Biochemist: The target is a helix-turn-helix protein from Thiotrichaceae: MITLFGKMLRKLRIDKDVVLGEMAQSIGFSSAYLSSVENGKKKITDDLIYKVTEYFSLSNEKIEELKQAALDSPVSVKIDLSNSVDDERALVGAFARKIGDLSEDDKSDFWEILNR

The starting antibody Fv, numbered sequentially along each chain, is: VH: DVQLQESGPSLVKPSQTLSLTCSVTGDDIELDFWSWIRKFPGNRLEYMGFVLDEDDTGYNPSLKSRISITRDTSKNQYYLDLNSVTTEDTATYYCANLNDAYWGQGTLVTVSA VL: DIVLTQSPATLSVTPGNSVSLSCRASQSVSIFLHWYQQKSHESPRLLIKYVSQSVSGIPSRFSGSGSGTDFTLSINSVETEDFGMYFCQQSAIQLRTFGGGTKLEIK

In silico complex, binder last:
Amino acid sequence: MITLFGKMLRKLRIDKDVVLGEMAQSIGFSSAYLSSVENGKKKITDDLIYKVTEYFSLSNEKIEELKQAALDSPVSVKIDLSNSVDDERALVGAFARKIGDLSEDDKSDFWEILNR
Amino acid sequence: DVQLQESGPSLVKPSQTLSLTCSVTGDDIELDFWSWIRKFPGNRLEYMGFVLDEDDTGYNPSLKSRISITRDTSKNQYYLDLNSVTTEDTATYYCANLNDAYWGQGTLVTVSA
Amino acid sequence: DIVLTQSPATLSVTPGNSVSLSCRASQSVSIFLHWYQQKSHESPRLLIKYVSQSVSGIPSRFSGSGSGTDFTLSINSVETEDFGMYFCQQSAIQLRTFGGGTKLEIK
Repeated sequence: MITLFGKMLRKLRIDKDVVLGEMAQSIGFSSAYLSSVENGKKKITDDLIYKVTEYFSLSNEKIEELKQAALDSPVSVKIDLSNSVDDERALVGAFARKIGDLSEDDKSDFWEILNR
Repeated sequence: DVQLQESGPSLVKPSQTLSLTCSVTGDDIELDFWSWIRKFPGNRLEYMGFVLDEDDTGYNPSLKSRISITRDTSKNQYYLDLNSVTTEDTATYYCANLNDAYWGQGTLVTVSA
Repeated sequence: DIVLTQSPATLSVTPGNSVSLSCRASQSVSIFLHWYQQKSHESPRLLIKYVSQSVSGIPSRFSGSGSGTDFTLSINSVETEDFGMYFCQQSAIQLRTFGGGTKLEIK
């Protein structure tokens, strides 16, 4: 499934009339690697982000948007609970089991809590 | 939860090959770049290079003819080989993932006759 | 490669005073500049990422600023535990590089 980071890269390519293979070659990566990153199968590295920003001559505002999209596109997330209290452990566990089943309204409520 | 541990000799003779192992637990080395860094006695840090896979490595130009960084994903380990060492290679060697800021504790390697 | 030049090489300070450490890049690294602390016999510890972004577990007295080629690490009200080496590090290209370091020592 294409990630938020991958979607942003595709939009940037469309705006510049560039295909994946051409971009990958120009920034010094294989097409397979870049495709894997866009689909959330490989971690997004700083040098990739920087190469993208230079390739498209992104403004500082767009660089921050790209970084945020990268933060929102992890392959996986690890939460160390070894020092957490029992209700935190239970909450994280319940969240992990239910995240795929949450409605859009439920997700919106979670975002409201996290953004306070 | 992610731990990196360097292992290998603490003493190497000039002209030999310095070989170190980094053992990684709590993360999968296949998914990211993994680096070797060394600290000289004067507290200068030098980035030596990284490995992503067999065909995607990068080395500090000052070391390019002498350095090889490889990995074994079945053991979740990656390796440093530095050929033809001299006393100038005496340093504390670290394995690290700089993307997530995980570092090993470092291993002092002394090169002397 | 990208050379990072740190100044001063040594900075003597009385605890309670504030200091600023400089890092200059030989070419633009955009926002891909990070700060590390290293105390004797310890591994480097990440203090600030992406110029000014805080790191969990790092005291708020550490802050960063700058962009492009000129960067500053500020330590507000230095504490005795802060003495040691400070390095800037760029991630703008695959070949990462570190600055030469600034030693922060008690005056």

Structural biologist: All structures and binding outcomes here are computed, not measured.

Biochemist: Does H:A101G + L:I93T show enhanced affinity over the starting design?

Structural biologist: Yes, enhanced in the prediction, so it becomes the parent. The starting design has no reliable pose. Now L:Thr93 grazes target Asp47 and H:Gly101 makes no lasting contact, which hardly explains the improvement.

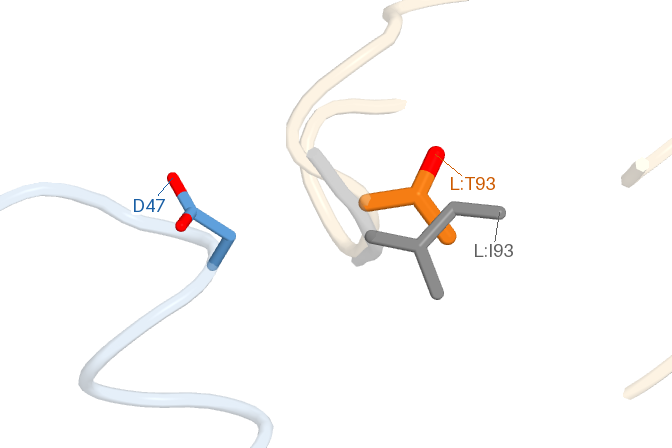
L:I93T beside target Asp47, with the old side chain gray, the new one orange and target residues blue. In every panel, a dashed line is a polar contact in that particular model; only those that persist from model to model count as bonds in the text.

Biochemist: Is L:F32R a gain, a loss or neutral?

Structural biologist: A large predicted loss. L:Phe32 in CDR-L1 packs against target Asp46, Ile49 and Tyr50, whereas the arginine mutant has no dependable pose. A flexible, charged side chain probably replaces that flat ring poorly, even near an aspartate.

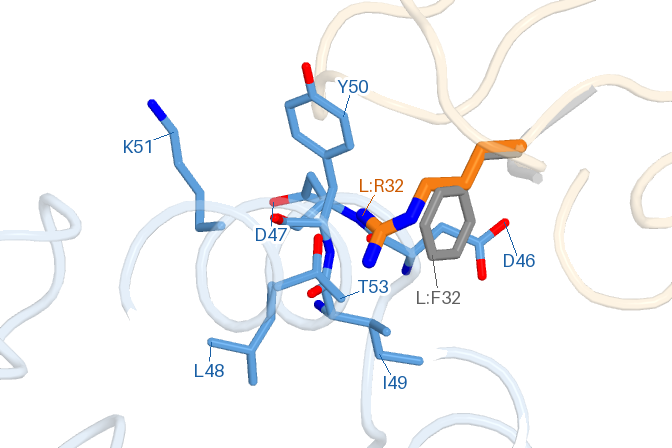
L:F32R laid onto the parent's pose, near target Asp46, Ile49 and Tyr50.

Biochemist: Does H:D32Q + H:N99I + L:Y50E bind more or less avidly than the parent?

Structural biologist: Less avidly, as modelled. H:Gln32 reduces a salt bridge with target Lys43 to a hydrogen bond, and H:Ile99 only brushes the target. L:Tyr50 in CDR-L2 hydrogen-bonds to target Asp46; glutamate instead puts a like charge there, although it pairs with target Lys67. Either charge change could be costly.

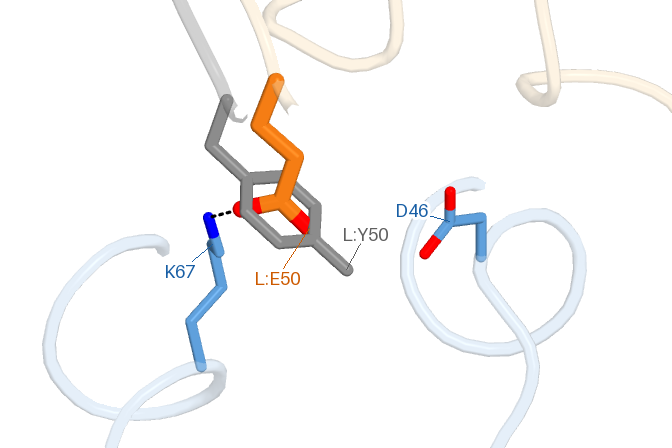
L:Y50E with target Asp46 and Lys67.

Biochemist: Does L:F32V + L:A92F + L:T93K enhance affinity?

Structural biologist: No, predicted affinity is diminished. The pose shifts, L:Val32 only skims target Asp47, and L:Lys93 finds no steady partner. In CDR-L3, L:Phe92 trades alanine's packing on target Tyr50 for a backbone hydrogen bond to target Lys51. Losing the L:Phe32 ring is a plausible cause, but it is not isolated.

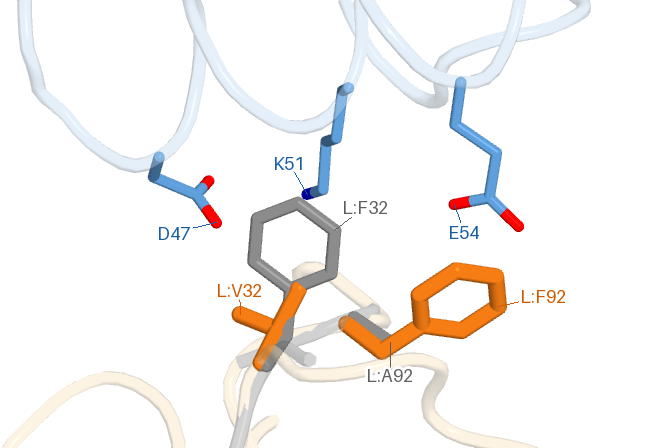
L:F32V + L:A92F near target Asp47, Lys51 and Glu54, with the old binder laid onto the new pose.

Biochemist: How would you label H:D53L?

Structural biologist: A large computed loss, with no reliable pose. H:Asp53 in CDR-H2 makes only glancing contact with target Lys42, but its negative charge may suit that lysine-rich loop in a way leucine cannot.

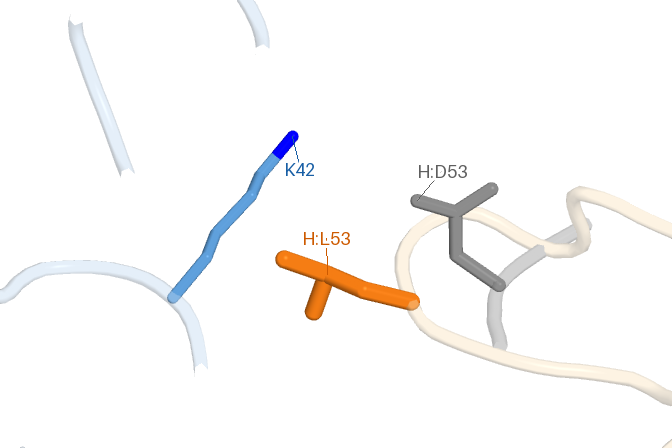
H:D53L beside target Lys42.

Biochemist: Is H:F33I + L:Y50M more or less avid?

Structural biologist: Far less avid in the model, which cannot place it with confidence. The substitutions remove two rings: H:Phe33, resting on target Thr45, and L:Tyr50, lying against target Asp46 and Lys67. Methionine also lacks tyrosine's hydrogen-bonding hydroxyl. Their separate costs are unknown.

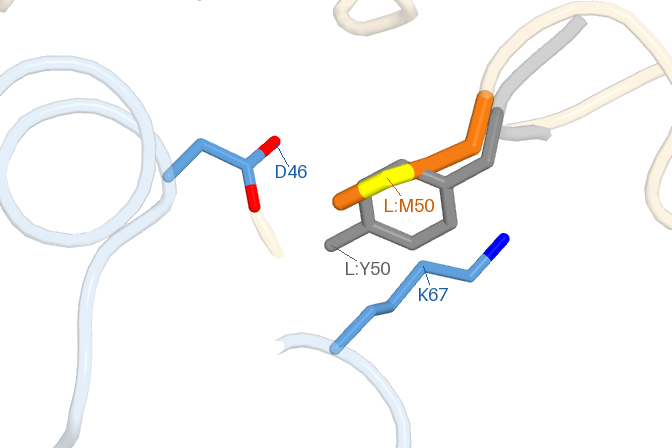
L:Y50M with target Asp46 and Lys67.

Biochemist: Is affinity enhanced by H:D100G + L:Y50N?

Structural biologist: No, the prediction is greatly diminished, again without a trustworthy pose. Glycine removes the CDR-H3 salt bridge from H:Asp100 to target Lys43. Asparagine can hydrogen-bond, but probably lacks the reach and packing surface of L:Tyr50. Either could be responsible.

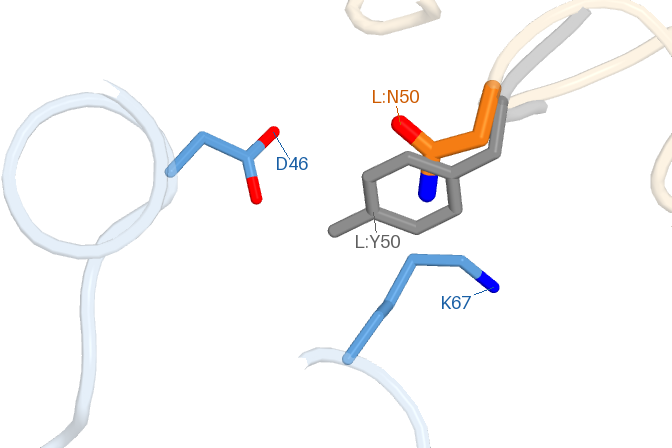
L:Y50N laid onto the parent's pose, near target Asp46 and Lys67.

Biochemist: Gain, loss or neutral for H:G101A + L:T93I + L:R96Y?

Structural biologist: A predicted gain, and the new parent. L:Tyr96 replaces arginine's salt bridge to target Asp47 with a hydrogen bond plus packing, while L:Ile93 packs on target Tyr50. H:Ala101 makes no steady contact. Two substitutions are reversions, so L:R96Y alone separates this mutant from the poorly placed starting design. The ring may seat Asp47 better than a flexible arginine does.

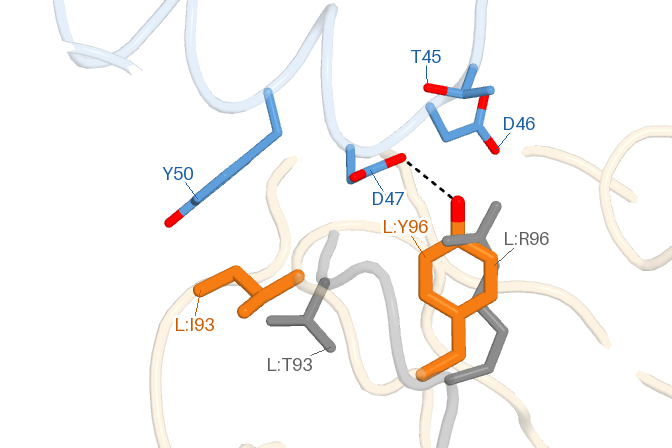
L:R96Y + L:T93I with target Thr45, Asp46, Asp47 and Tyr50.

Biochemist: Does H:L52Q + L:Y96D bind more or less avidly?

Structural biologist: Less avidly, by prediction. H:Leu52 loses its packing on target Tyr33, and L:Tyr96 its hold on target Asp47; neither replacement makes a steady contact. Heavy-chain bonds to target Lys42 and Lys43 also disappear. An aspartate near Asp47 may be repelled, though both substitutions could contribute.

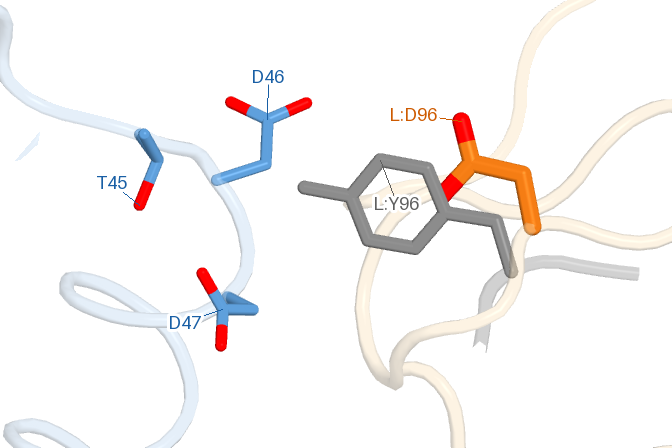
L:Y96D near target Thr45, Asp46 and Asp47.

Biochemist: Does H:E30L + L:S91G improve on the parent's affinity?

Structural biologist: No, modelled affinity falls sharply and no dependable pose remains. The backbone of H:Glu30 bonds to target Lys42, while L:Ser91 bonds to target Asp46 and, backbone to backbone, to Asp47. Leucine removes a negative charge near lysines; glycine removes a hydroxyl and may loosen CDR-L3. I cannot separate the effects.

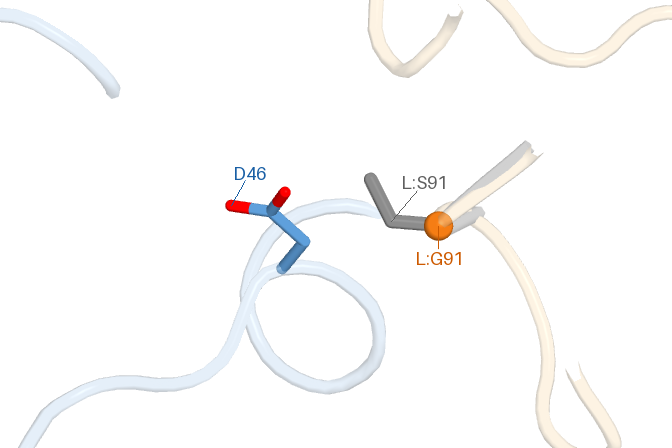
L:S91G laid onto the parent's pose, beside target Asp46.

Biochemist: What label does L:Q94P get?

Structural biologist: A large predicted loss. L:Gln94 packs on target Asp47, and with proline the pose becomes uncertain. Proline restricts the backbone and lacks an amide hydrogen, so it may distort CDR-L3.

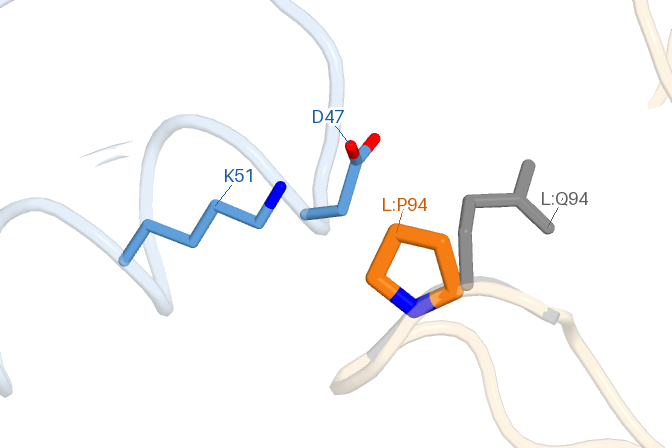
L:Q94P near target Asp47 and Lys51.

Biochemist: Is H:A101G + L:I93T + L:Q94M more or less avid?

Structural biologist: Less avid, as computed. H:Gly101 makes no steady contact and L:Met94 keeps the packing on target Asp47. However, L:Thr93 only grazes target Tyr50, where isoleucine packs, and L:Tyr96 loses its hydrogen bond to Asp47. The first two substitutions helped earlier, so their value may depend on context, or methionine may outweigh them.

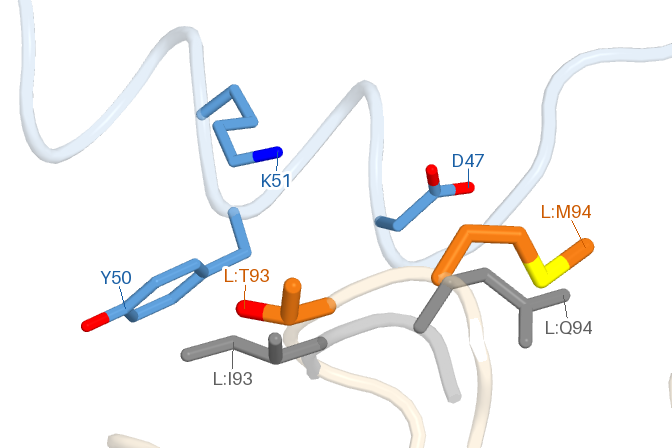
L:I93T + L:Q94M with target Asp47, Tyr50 and Lys51.

Biochemist: Does L:I93L enhance affinity?

Structural biologist: No, predicted affinity is comparable, so the parent stays. Leucine keeps the packing on target Tyr50 and adds target Lys51. Elsewhere, H:Leu31 reaches target Val75, but L:Tyr50 loses a hydrogen bond to target Lys67. The two similar hydrophobic side chains seem interchangeable here.

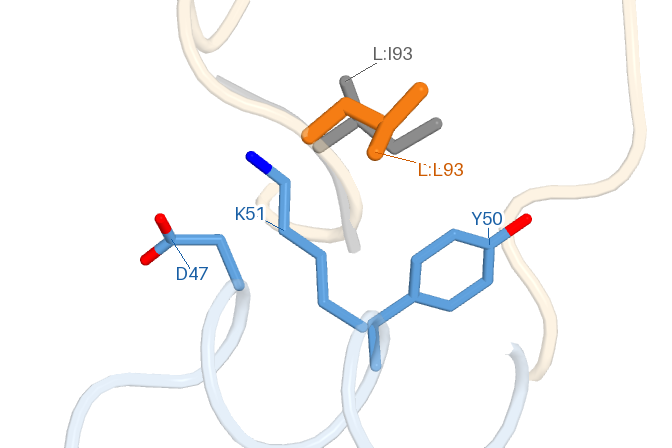
L:I93L with target Asp47, Tyr50 and Lys51.

Biochemist: Is L:A92L a gain, a loss or neutral?

Structural biologist: A large predicted gain, and it is carried forward. Alanine's packing on target Tyr50 gives way to a hydrogen bond from the L:Leu92 backbone to target Lys51. The pose shifts: H:Phe33 leaves target Thr45 for Phe29 and Tyr33, and H:Leu31 packs on target Val75. Leucine's bulk probably helps by reseating the antibody. L:Phe92 made the same kind of bond in a mutant that fared worse, but its companion substitutions cloud the comparison.

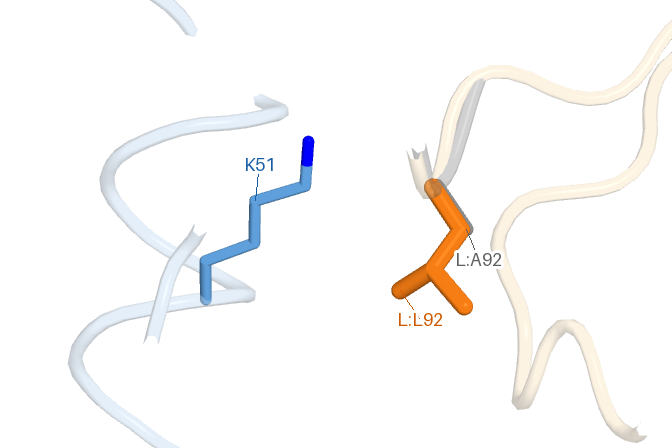
L:A92L beside target Lys51, with the old binder laid onto the new pose.

Biochemist: Does H:L52F + L:S30N bind more or less avidly?

Structural biologist: Far less avidly in the prediction. L:Asn30 keeps serine's hydrogen bond to target Glu54. H:Phe52 still packs on target Tyr33, but swaps packing on target Lys42 for a backbone hydrogen bond. H:Asp53 loses its salt bridge to Lys42, and L:Tyr50 its hydrogen bond and packing with target Asp47. The larger ring may disturb the fit, though it is not tested alone.

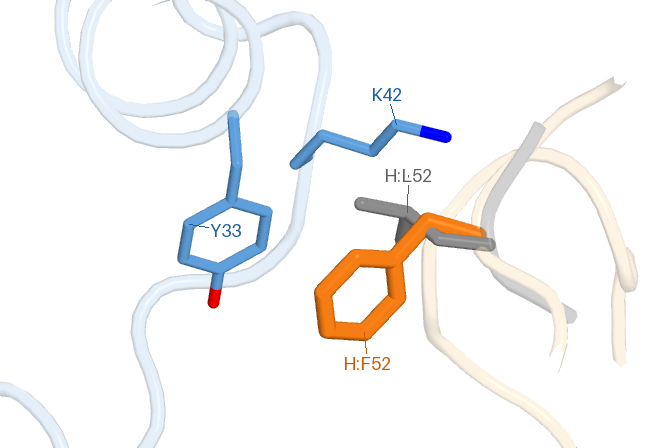
H:L52F with target Tyr33 and Lys42.

Biochemist: Which design is best overall?

Structural biologist: The starting design plus L:A92L + L:R96Y, with a confident pose and far better predicted binding: VH: DVQLQESGPSLVKPSQTLSLTCSVTGDDIELDFWSWIRKFPGNRLEYMGFVLDEDDTGYNPSLKSRISITRDTSKNQYYLDLNSVTTEDTATYYCANLNDAYWGQGTLVTVSA VL: DIVLTQSPATLSVTPGNSVSLSCRASQSVSIFLHWYQQKSHESPRLLIKYVSQSVSGIPSRFSGSGSGTDFTLSINSVETEDFGMYFCQQSLIQLYTFGGGTKLEIK

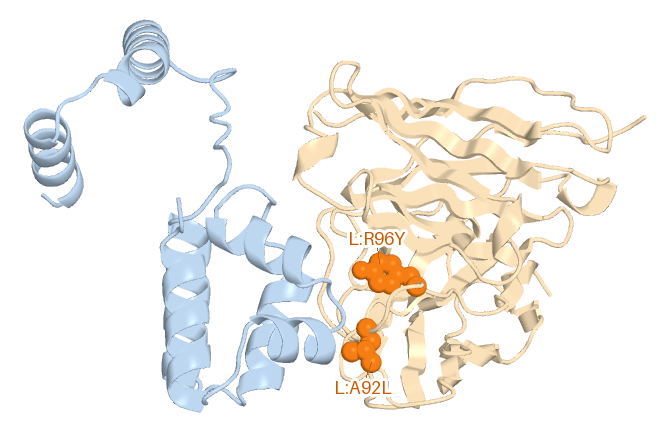
The final complex, with the target pale blue, the binder pale orange and side chains that differ from the start as orange spheres.

Biochemist: What does this target want from a binder?

Structural biologist: On the heavy chain, the predictions favor acidic residues facing the target's lysine-rich loop: H:Asp53 pairs with Lys42 and H:Asp100 with Lys43, supported by H:Asp32 and backbone bonds from H:Glu30 and H:Leu31. Next to them, they favor hydrophobic packing, with H:Phe33 on target Phe29 and Tyr33, and H:Leu52 on target Tyr33 and Lys42.

On the light chain, they favor rings and hydroxyls along the target helix bearing Asp46, Asp47, Tyr50, Lys51 and Glu54. L:Phe32 and L:Tyr50 provide packing, while L:Tyr50, L:Ser91 and L:Ser30 provide hydrogen bonds. CDR-L3 does best with L:Leu92, isoleucine or leucine at L:93, and L:Tyr96, although that tyrosine has no evident target contact in the final pose.

They disfavor replacing those rings, removing the heavy-chain acids, placing acids near target Asp46 and Asp47, and proline at L:94. The evidence is clearest for L:Phe32, H:Asp53, L:Leu92, L:Gln94 and L:Tyr96, whose effects can be isolated.